# Editing a nanobody against a resolvase/invertase-type recombinase catalytic domain-containing protein

The nanobody covered a surface of helix, strands and loops, where hydrophobic side chains lay among charged ones. That surface belonged to a resolvase/invertase-type recombinase catalytic domain-containing protein, of which the sequence below may be one domain.

Target sequence: MIESVVALLMFVNAEIKEARLQENMAGCLRGKRHAERQFSESVTYKCWKGSAELEDNIDGSKSIKKLIIE

Starting nanobody: QVQLQESGGGLVQPGGSLRLSCAASGFISDYDTLSWVRQAPGEGREWVSSILVADGGTYYADSVKGRFTIARDNVKNTLYLLMDSLKSDDTAVYYCAREQLDSNLRFSVYWGQGTQVTVSS

This is the structural model for those sequences.
Amino acid sequence: MIESVVALLMFVNAEIKEARLQENMAGCLRGKRHAERQFSESVTYKCWKGSAELEDNIDGSKSIKKLIIE
Amino acid sequence: QVQLQESGGGLVQPGGSLRLSCAASGFISDYDTLSWVRQAPGEGREWVSSILVADGGTYYADSVKGRFTIARDNVKNTLYLLMDSLKSDDTAVYYCAREQLDSNLRFSVYWGQGTQVTVSS
């Protein structure tokens, strides 16, 4: 199912490596600042709002299967 | 390759106001985020405010909420920071930043050269 989401995107050397769902943009921006304090310069983060295809995890939570980039 | 140029800094008294501008060149996509970041002498960079291009959503650091307003003129490709009720703690070099995410999911951040804001009696 494709839904509108807020996601925290992690990049290594400008290439996306992970996308994690966030509750909202304000929370994402707080998480981004915390994550940037924990990692090296080669790892960067962006808070993104857009469409994503979601999938269900075993524990009932949801994950991003595919970002919809137009 | 200069895509961002800040202006509008200066010397103001406490309680004063300034409007910073950042002229952006090139195409700005809906996935971009435009931000103001500041750096006081001897300190690291501090995020001030962001605007999301897709929906125009605005976000502020707690230290500036209620005093600063971020705005964008889509026609002129210009980002603004309206600063009111300035305090000495606001003294810093202010940078605009562009977080660009292209259609191949490649991420780049572009920075301007900065504009100095000094709040002093």
């Amino acid at each position: 199912m494709i839904e509108s989401v807020v996601a925290l995107l992690m990049f290594v050397n400008a290439e996306i490596k992970e996308a994690r769902l966030q509750e909202n943009m304000a929370g994402c921006l707080r998480g981004k600042r915390h994550a940037e304090r924990q990692f090296s310069e080669s790892v960067t983060y962006k808070c993104w709002k857009g469409s994503a295809e979601l999938e269900d995890n075993i524990d009932g939570s949801k994950s991003i299967k595919k970002l919809i980039i137009e | 390759q200069v895509q961002l140029q800040e202006s509008g800094g200066g010397l103001v008294q406490p309680g004063g106001s300034l409007r910073l501008s950042c002229a952006a060149s090139g195409f700005i996509s809906d996935y971009d985020t435009l931000s103001w970041v500041r750096q006081a002498p001897g300190e690291g960079r501090e995020w001030v405010s962001s605007i999301l291009v897709a929906d125009g959503g605005t976000y502020y650091a707690d230290s500036v909420k209620g005093r600063f307003t971020i705005a964008r003129d889509n026609v002129k490709n210009t980002l603004y920071l309206l600063m009111d009720s300035l305090k000495s703690d606001d003294t810093a070099v202010y940078y605009c930043a562009r977080e660009q995410l292209d259609s191949n999911l490649r991420f780049s951040v572009y920075w301007g050269q900065g504009t100095q804001v000094t709040v002093s009696s």

Structures and binding outcomes alike were predictions from a computer model of the interface, not measurements. Numbering runs sequentially along each chain, without an antibody scheme, and residues belong to the nanobody unless marked as the target's.

At the start, framework W47 lay against target helix residues L29 and R33, with CDR2 nearby at target M25. CDR1 reached target K46 and the target's C-terminus, while CDR3 lay across the strands. Each round edited the running best, initially this starting design.

1. D55G/E99F was predicted to impair binding greatly. D55 in CDR2 had formed a salt bridge with target K49, and E99 in CDR3 had paired with target K32 and K46. The variant had no reliable pose. Depriving these lysines of their acidic partners was a likely cause, although the cost could not be divided between the edits.

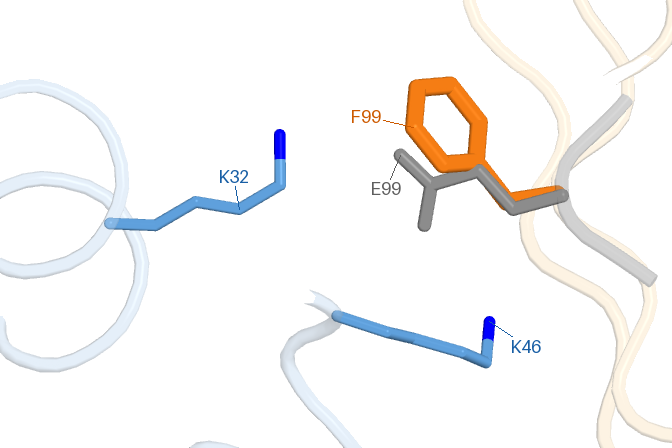
E99F laid onto the earlier pose near target K32 and K46, with the old side chain gray, the new one orange and target residues blue. Each close-up shows one of several predicted models, with close polar atoms joined by dashes; the discussion ignores those that don't recur across predictions.

2. L101I/D102S scored below the starting design. In CDR3, L101 had rested against target F11 and K46, whereas D102 had no lasting contact. The variant could not be placed with confidence. Isoleucine branches closer to the backbone and may have fitted less well, but an effect of D102S on loop shape was also possible.

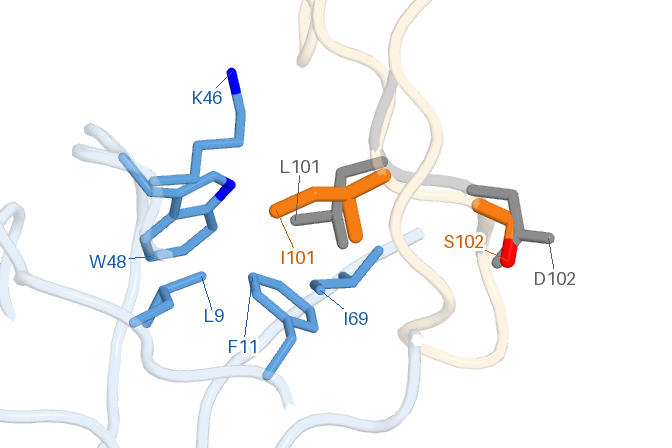
L101I/D102S with target L9, F11, K46, W48 and I69.

3. D55G/F107V was computed to be unfavorable. F107 in CDR3 had nestled among target F11, T44, Y45 and K46, its backbone hydrogen-bonded to that of target A14. No dependable pose emerged. Valine may have been too short for this patch, though the D55 salt bridge to target K49 was removed as well.

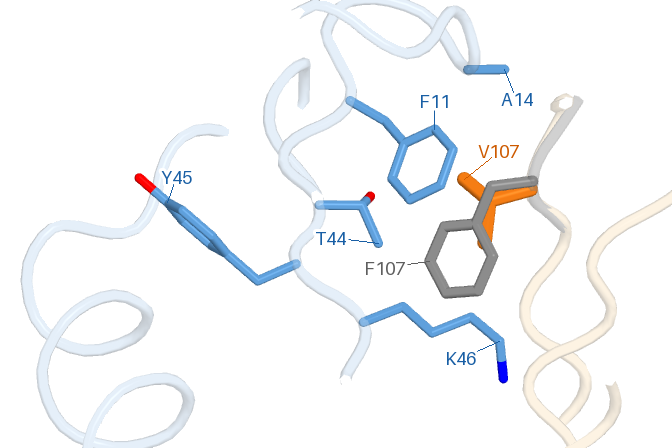
F107V with target F11, A14, T44, Y45 and K46.

4. Y31Q/Y59E scored far below the starting design. Y31 in CDR1 had touched target I69 and hydrogen-bonded to the backbone of target E70, with a further backbone hydrogen bond to target K46. Y59 in CDR2 had covered target M25 and L29. The new contacts were uncertain, but flexible polar side chains were probably poor substitutes for rings on these nonpolar surfaces.

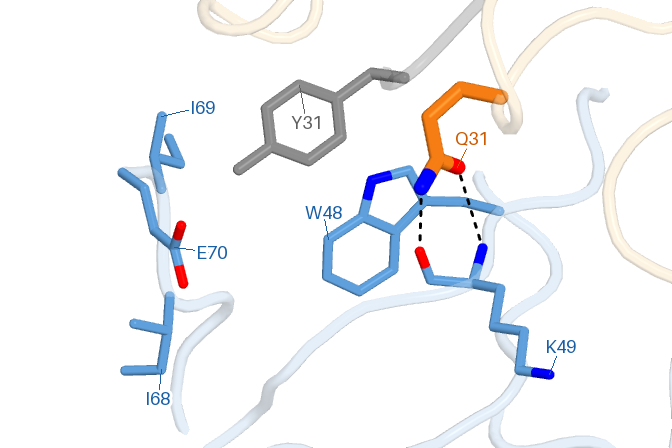
Y31Q with target W48, K49, I68, I69 and E70.

5. Y31L/Y59N was predicted to impair binding severely. The same tyrosines were replaced, and again the pose was unresolved. A hydrophobic residue at 31 and an uncharged one at 59 did not suffice, suggesting that at least one site depended on the size or hydrogen bonding of tyrosine.

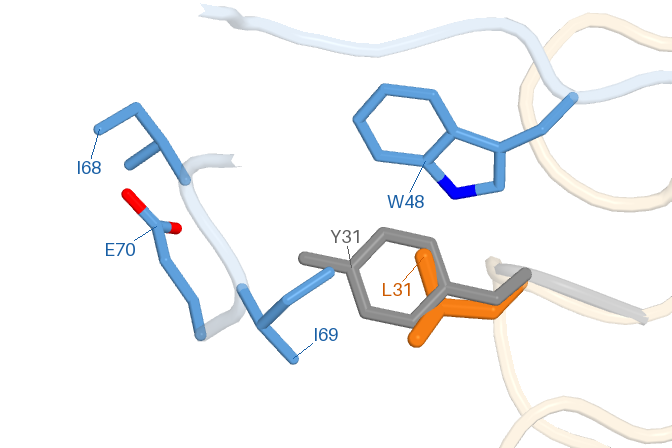
Y31L laid onto the earlier pose near target W48, I68, I69 and E70.

6. E99D was computed to be unfavorable. Aspartate kept the negative charge but was one methylene shorter. Although no trustworthy pose was found, this single edit suggested that reach mattered, along with charge, in pairing with target K32 and K46.

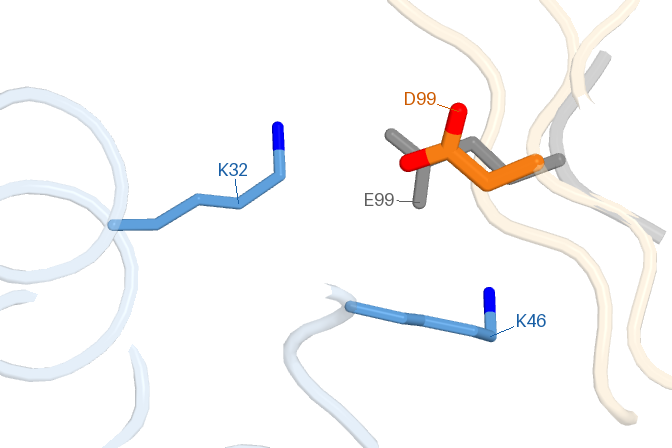
E99D with target K32 and K46.

7. D30R was predicted to improve binding and entered the running best. D30 in CDR1 had made no steady contact, whereas R30 formed a salt bridge with target E70. The longer, positive side chain apparently recruited an acidic partner that aspartate would have tended to repel.

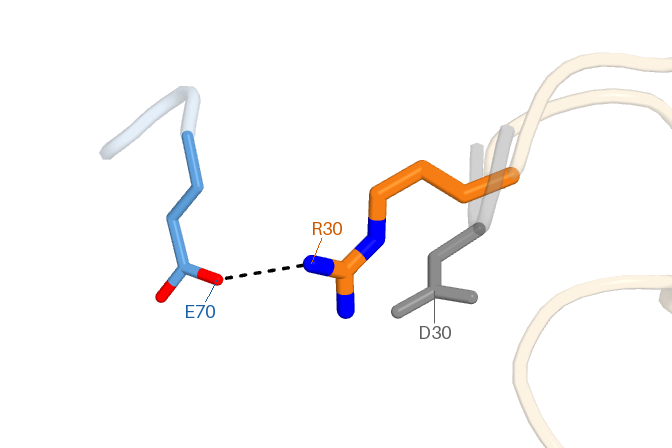
D30R with target E70.

8. F107R scored far below the running best, which now carried R30. The phenyl ring had lain against target F11, T44, Y45 and K46, and the arginine variant had no convincing pose. A positive charge was probably costly to bury here, especially beside a lysine.

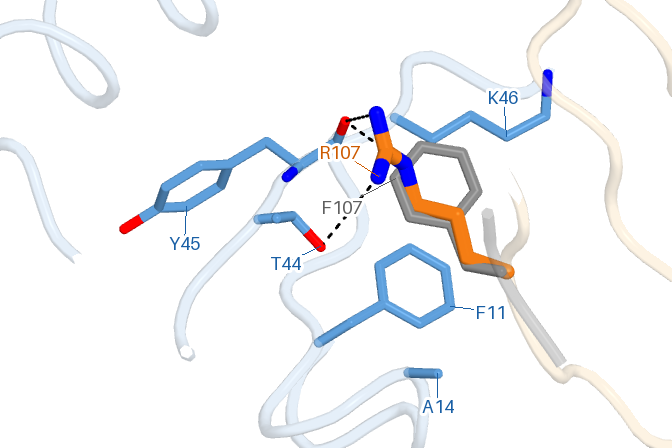
F107R with target F11, A14, T44, Y45 and K46.

9. Y31I/L52Q was computed to be strongly unfavorable. In the running best, Y31 leaned on target W48 and kept its hydrogen bonds, while L52 in CDR2 touched target M25 and K49. The variant's contacts could not be established. Losing the ring and hydroxyl at 31, bringing a polar amide to the methionine, or both could have been responsible.

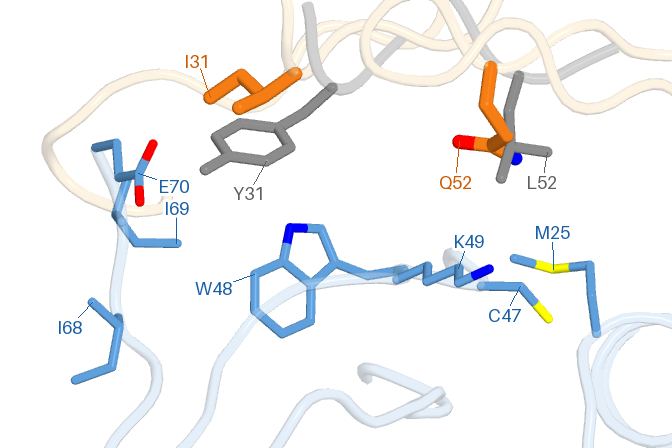
Y31I/L52Q with target residues including M25, W48, K49 and E70.

10. E99W was predicted to impair binding greatly. It removed the carboxylate that paired with target K32 and K46, and left no reliable pose. The penalty exceeded that of aspartate in round 6, plausibly because tryptophan both lost the charge and crowded the site.

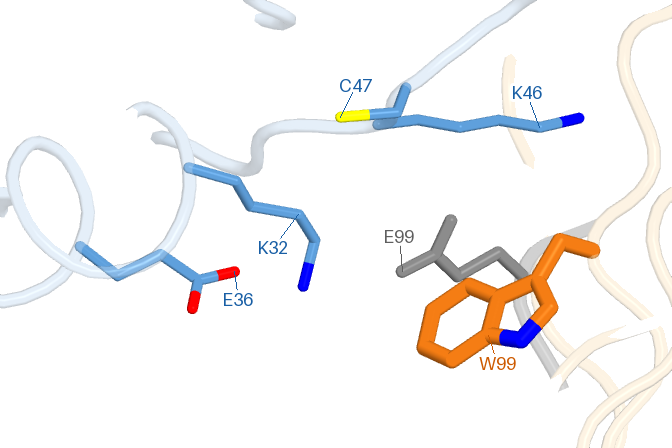
E99W with target K32, E36, K46 and C47.

11. S50Y scored about level with the running best and was not kept. S50 in CDR2 had no persistent contact, while Y50 reached target L29. The added contact brought no evident benefit, and the contacts alone did not explain why.

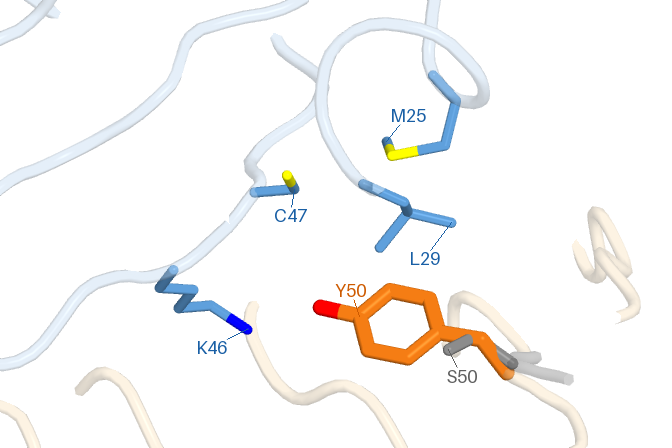
S50Y with target M25, L29, K46 and C47.

12. L52I was computed to be favorable and joined D30R in the running best. Leucine had touched target M25 and K49. Isoleucine kept only the methionine contact, while D55 now settled against target K49. The altered branching may have let CDR2 fit more closely while preserving a hydrophobic partner for the helix.

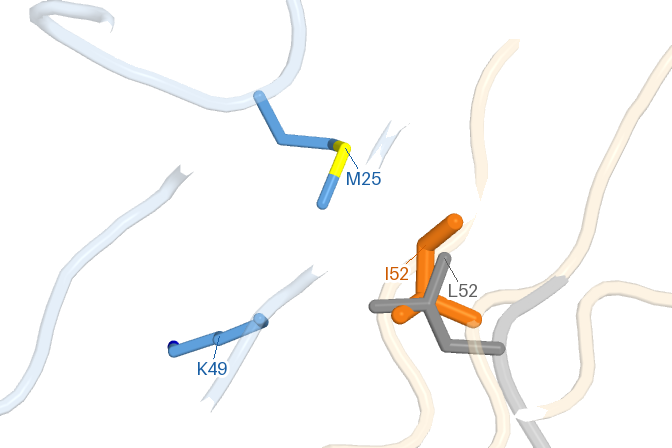
L52I with target M25 and K49.

13. A54I/F107L scored above the running best, and both edits were carried forward. A54 in CDR2 had only grazed target K49, whereas I54 packed against it, presumably along the lysine's hydrocarbon stem. L107 retained the contacts that F107 had with target F11, T44 and K46, and the backbone hydrogen bond with target A14. Position 107 therefore did not appear to require a ring, but neither edit could be credited alone.

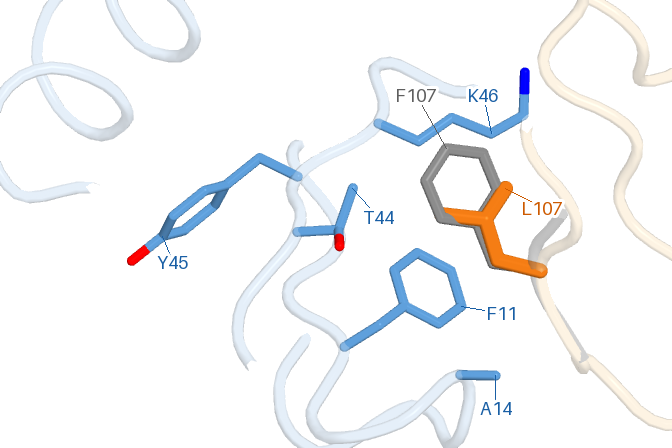
F107L with target F11, A14, T44, Y45 and K46.

14. Q100S/L105G was predicted to leave binding about unchanged and was not adopted. Position 100 had no steady contact before or after. L105 in CDR3 had covered target I16, L67 and I69, while G105 merely brushed target F11, A14, I16 and I69. Target K46 also lost its salt bridge with E99 and its packing with L101. The contacts did not explain why these losses cost so little.

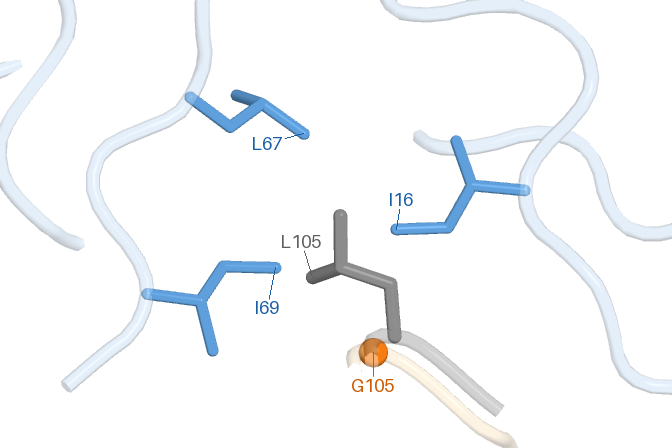
L105G with target I16, L67 and I69.

15. D32W was computed to be highly unfavorable. D32 in CDR1 had made only glancing contact with target K46, and the variant could not be confidently positioned. Tryptophan may have crowded the lysine or distorted the loop, and the lost negative charge may also have mattered.

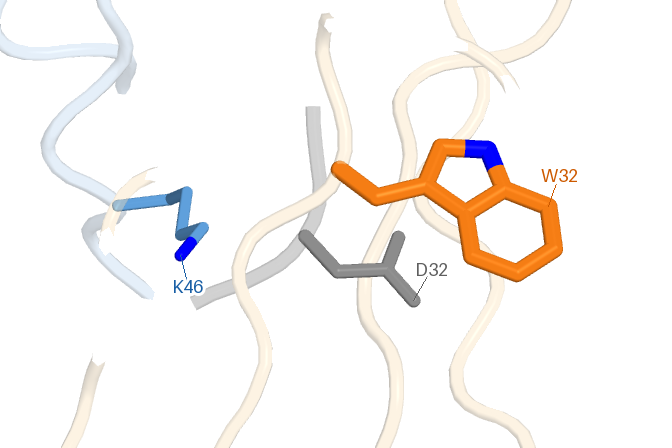
D32W with target K46.

16. Y31F/L105F scored below the running best. F31 kept the backbone hydrogen bond to target K46 and the contact with target W48, but lost target I69 and, lacking a hydroxyl, the bond to the backbone of target E70. R30 exchanged its salt bridge with target E70 for a hydrogen bond to that residue's backbone. F105 kept leucine's contacts and added target W48. Weaker anchoring of the target's C-terminus was a plausible cause, though extra bulk at 105 could not be excluded.

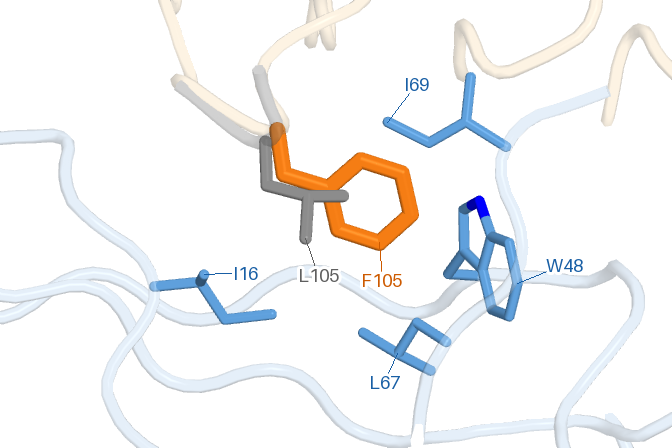
L105F with target I16, W48, L67 and I69.

17. T33R was predicted to impair binding sharply. T33 in CDR1 had hydrogen-bonded to target K46, and no credible pose remained after the edit. Replacing a small hydroxyl-bearing side chain with a long cation probably caused crowding and repulsion near target K32 and K46.

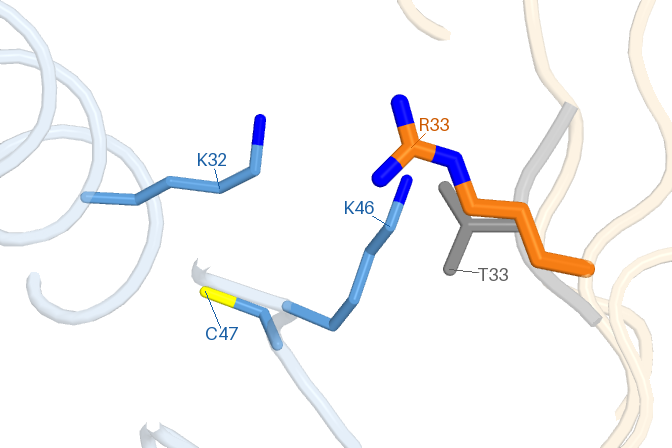
T33R with target K32, K46 and C47.

18. I52Y/Y59W scored far below the running best. Y52 kept the contact with target M25 and added target C47, while W59 covered target M25, A26 and L29 as tyrosine had. Across the interface, however, L101 and L107 both lost their packing against target K46. The larger CDR2 side chains may have shifted the nanobody enough to loosen CDR3.

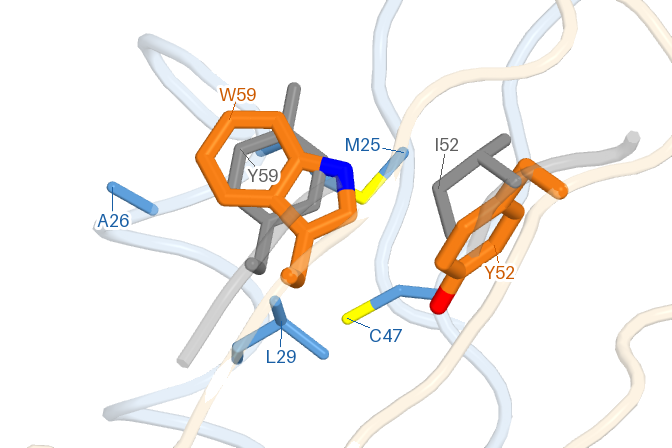
I52Y/Y59W with target M25, A26, L29 and C47.

19. R106Y was computed to be roughly neutral, so R106 stayed. This CDR3 arginine had formed a salt bridge with target E15, whereas tyrosine lay against target A14 and E15. The new packing may have offset the lost charge pair.

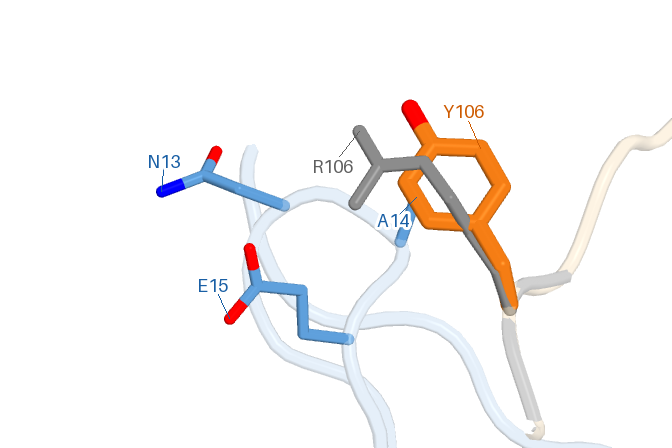
R106Y with target N13, A14 and E15.

The best design overall came from round 13. It carried D30R/L52I/A54I/F107L, scored far above the starting nanobody and had a confidently predicted interface.

Final nanobody: QVQLQESGGGLVQPGGSLRLSCAASGFISRYDTLSWVRQAPGEGREWVSSIIVIDGGTYYADSVKGRFTIARDNVKNTLYLLMDSLKSDDTAVYYCAREQLDSNLRLSVYWGQGTQVTVSS

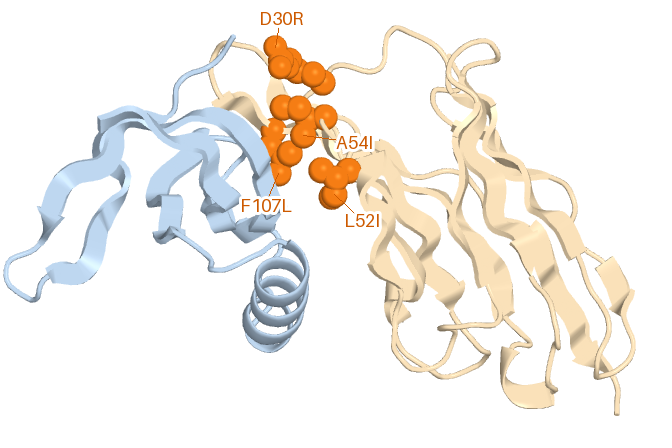
The final complex, with the target pale blue, the nanobody pale orange and side chains that differ from the start as orange spheres.

The predictions favored a binder organized around target K46 and its neighbors. Glutamate at 99 supplied both charge and reach for target K32 and K46, and threonine at 33 offered a compact hydrogen-bonding partner. Leucines at 101 and 107 covered the adjoining surface at target F11. Phenylalanine also served at 107, whereas arginine was strongly disfavored.

Around this center, the predictions favored arginine at 30 and tyrosine at 31 for the target's C-terminus, isoleucine at 52 and tyrosine at 59 alongside W47 on the helix, and isoleucine at 54 with aspartate at 55 for target K49. The preferences at 31, 54, 55, 59 and 101 rested on paired edits and were less certain, and W47 was never varied. Positions 50, 100, 105 and 106 tolerated some change without predicted gain.

The changes to avoid, by these predictions, were shortening or neutralizing E99, placing arginine at 33 or 107, and introducing tryptophan at 32 or 99. Replacing the tyrosines at 31 and 59 together, or enlarging 52 and 59 together, was also strongly disfavored.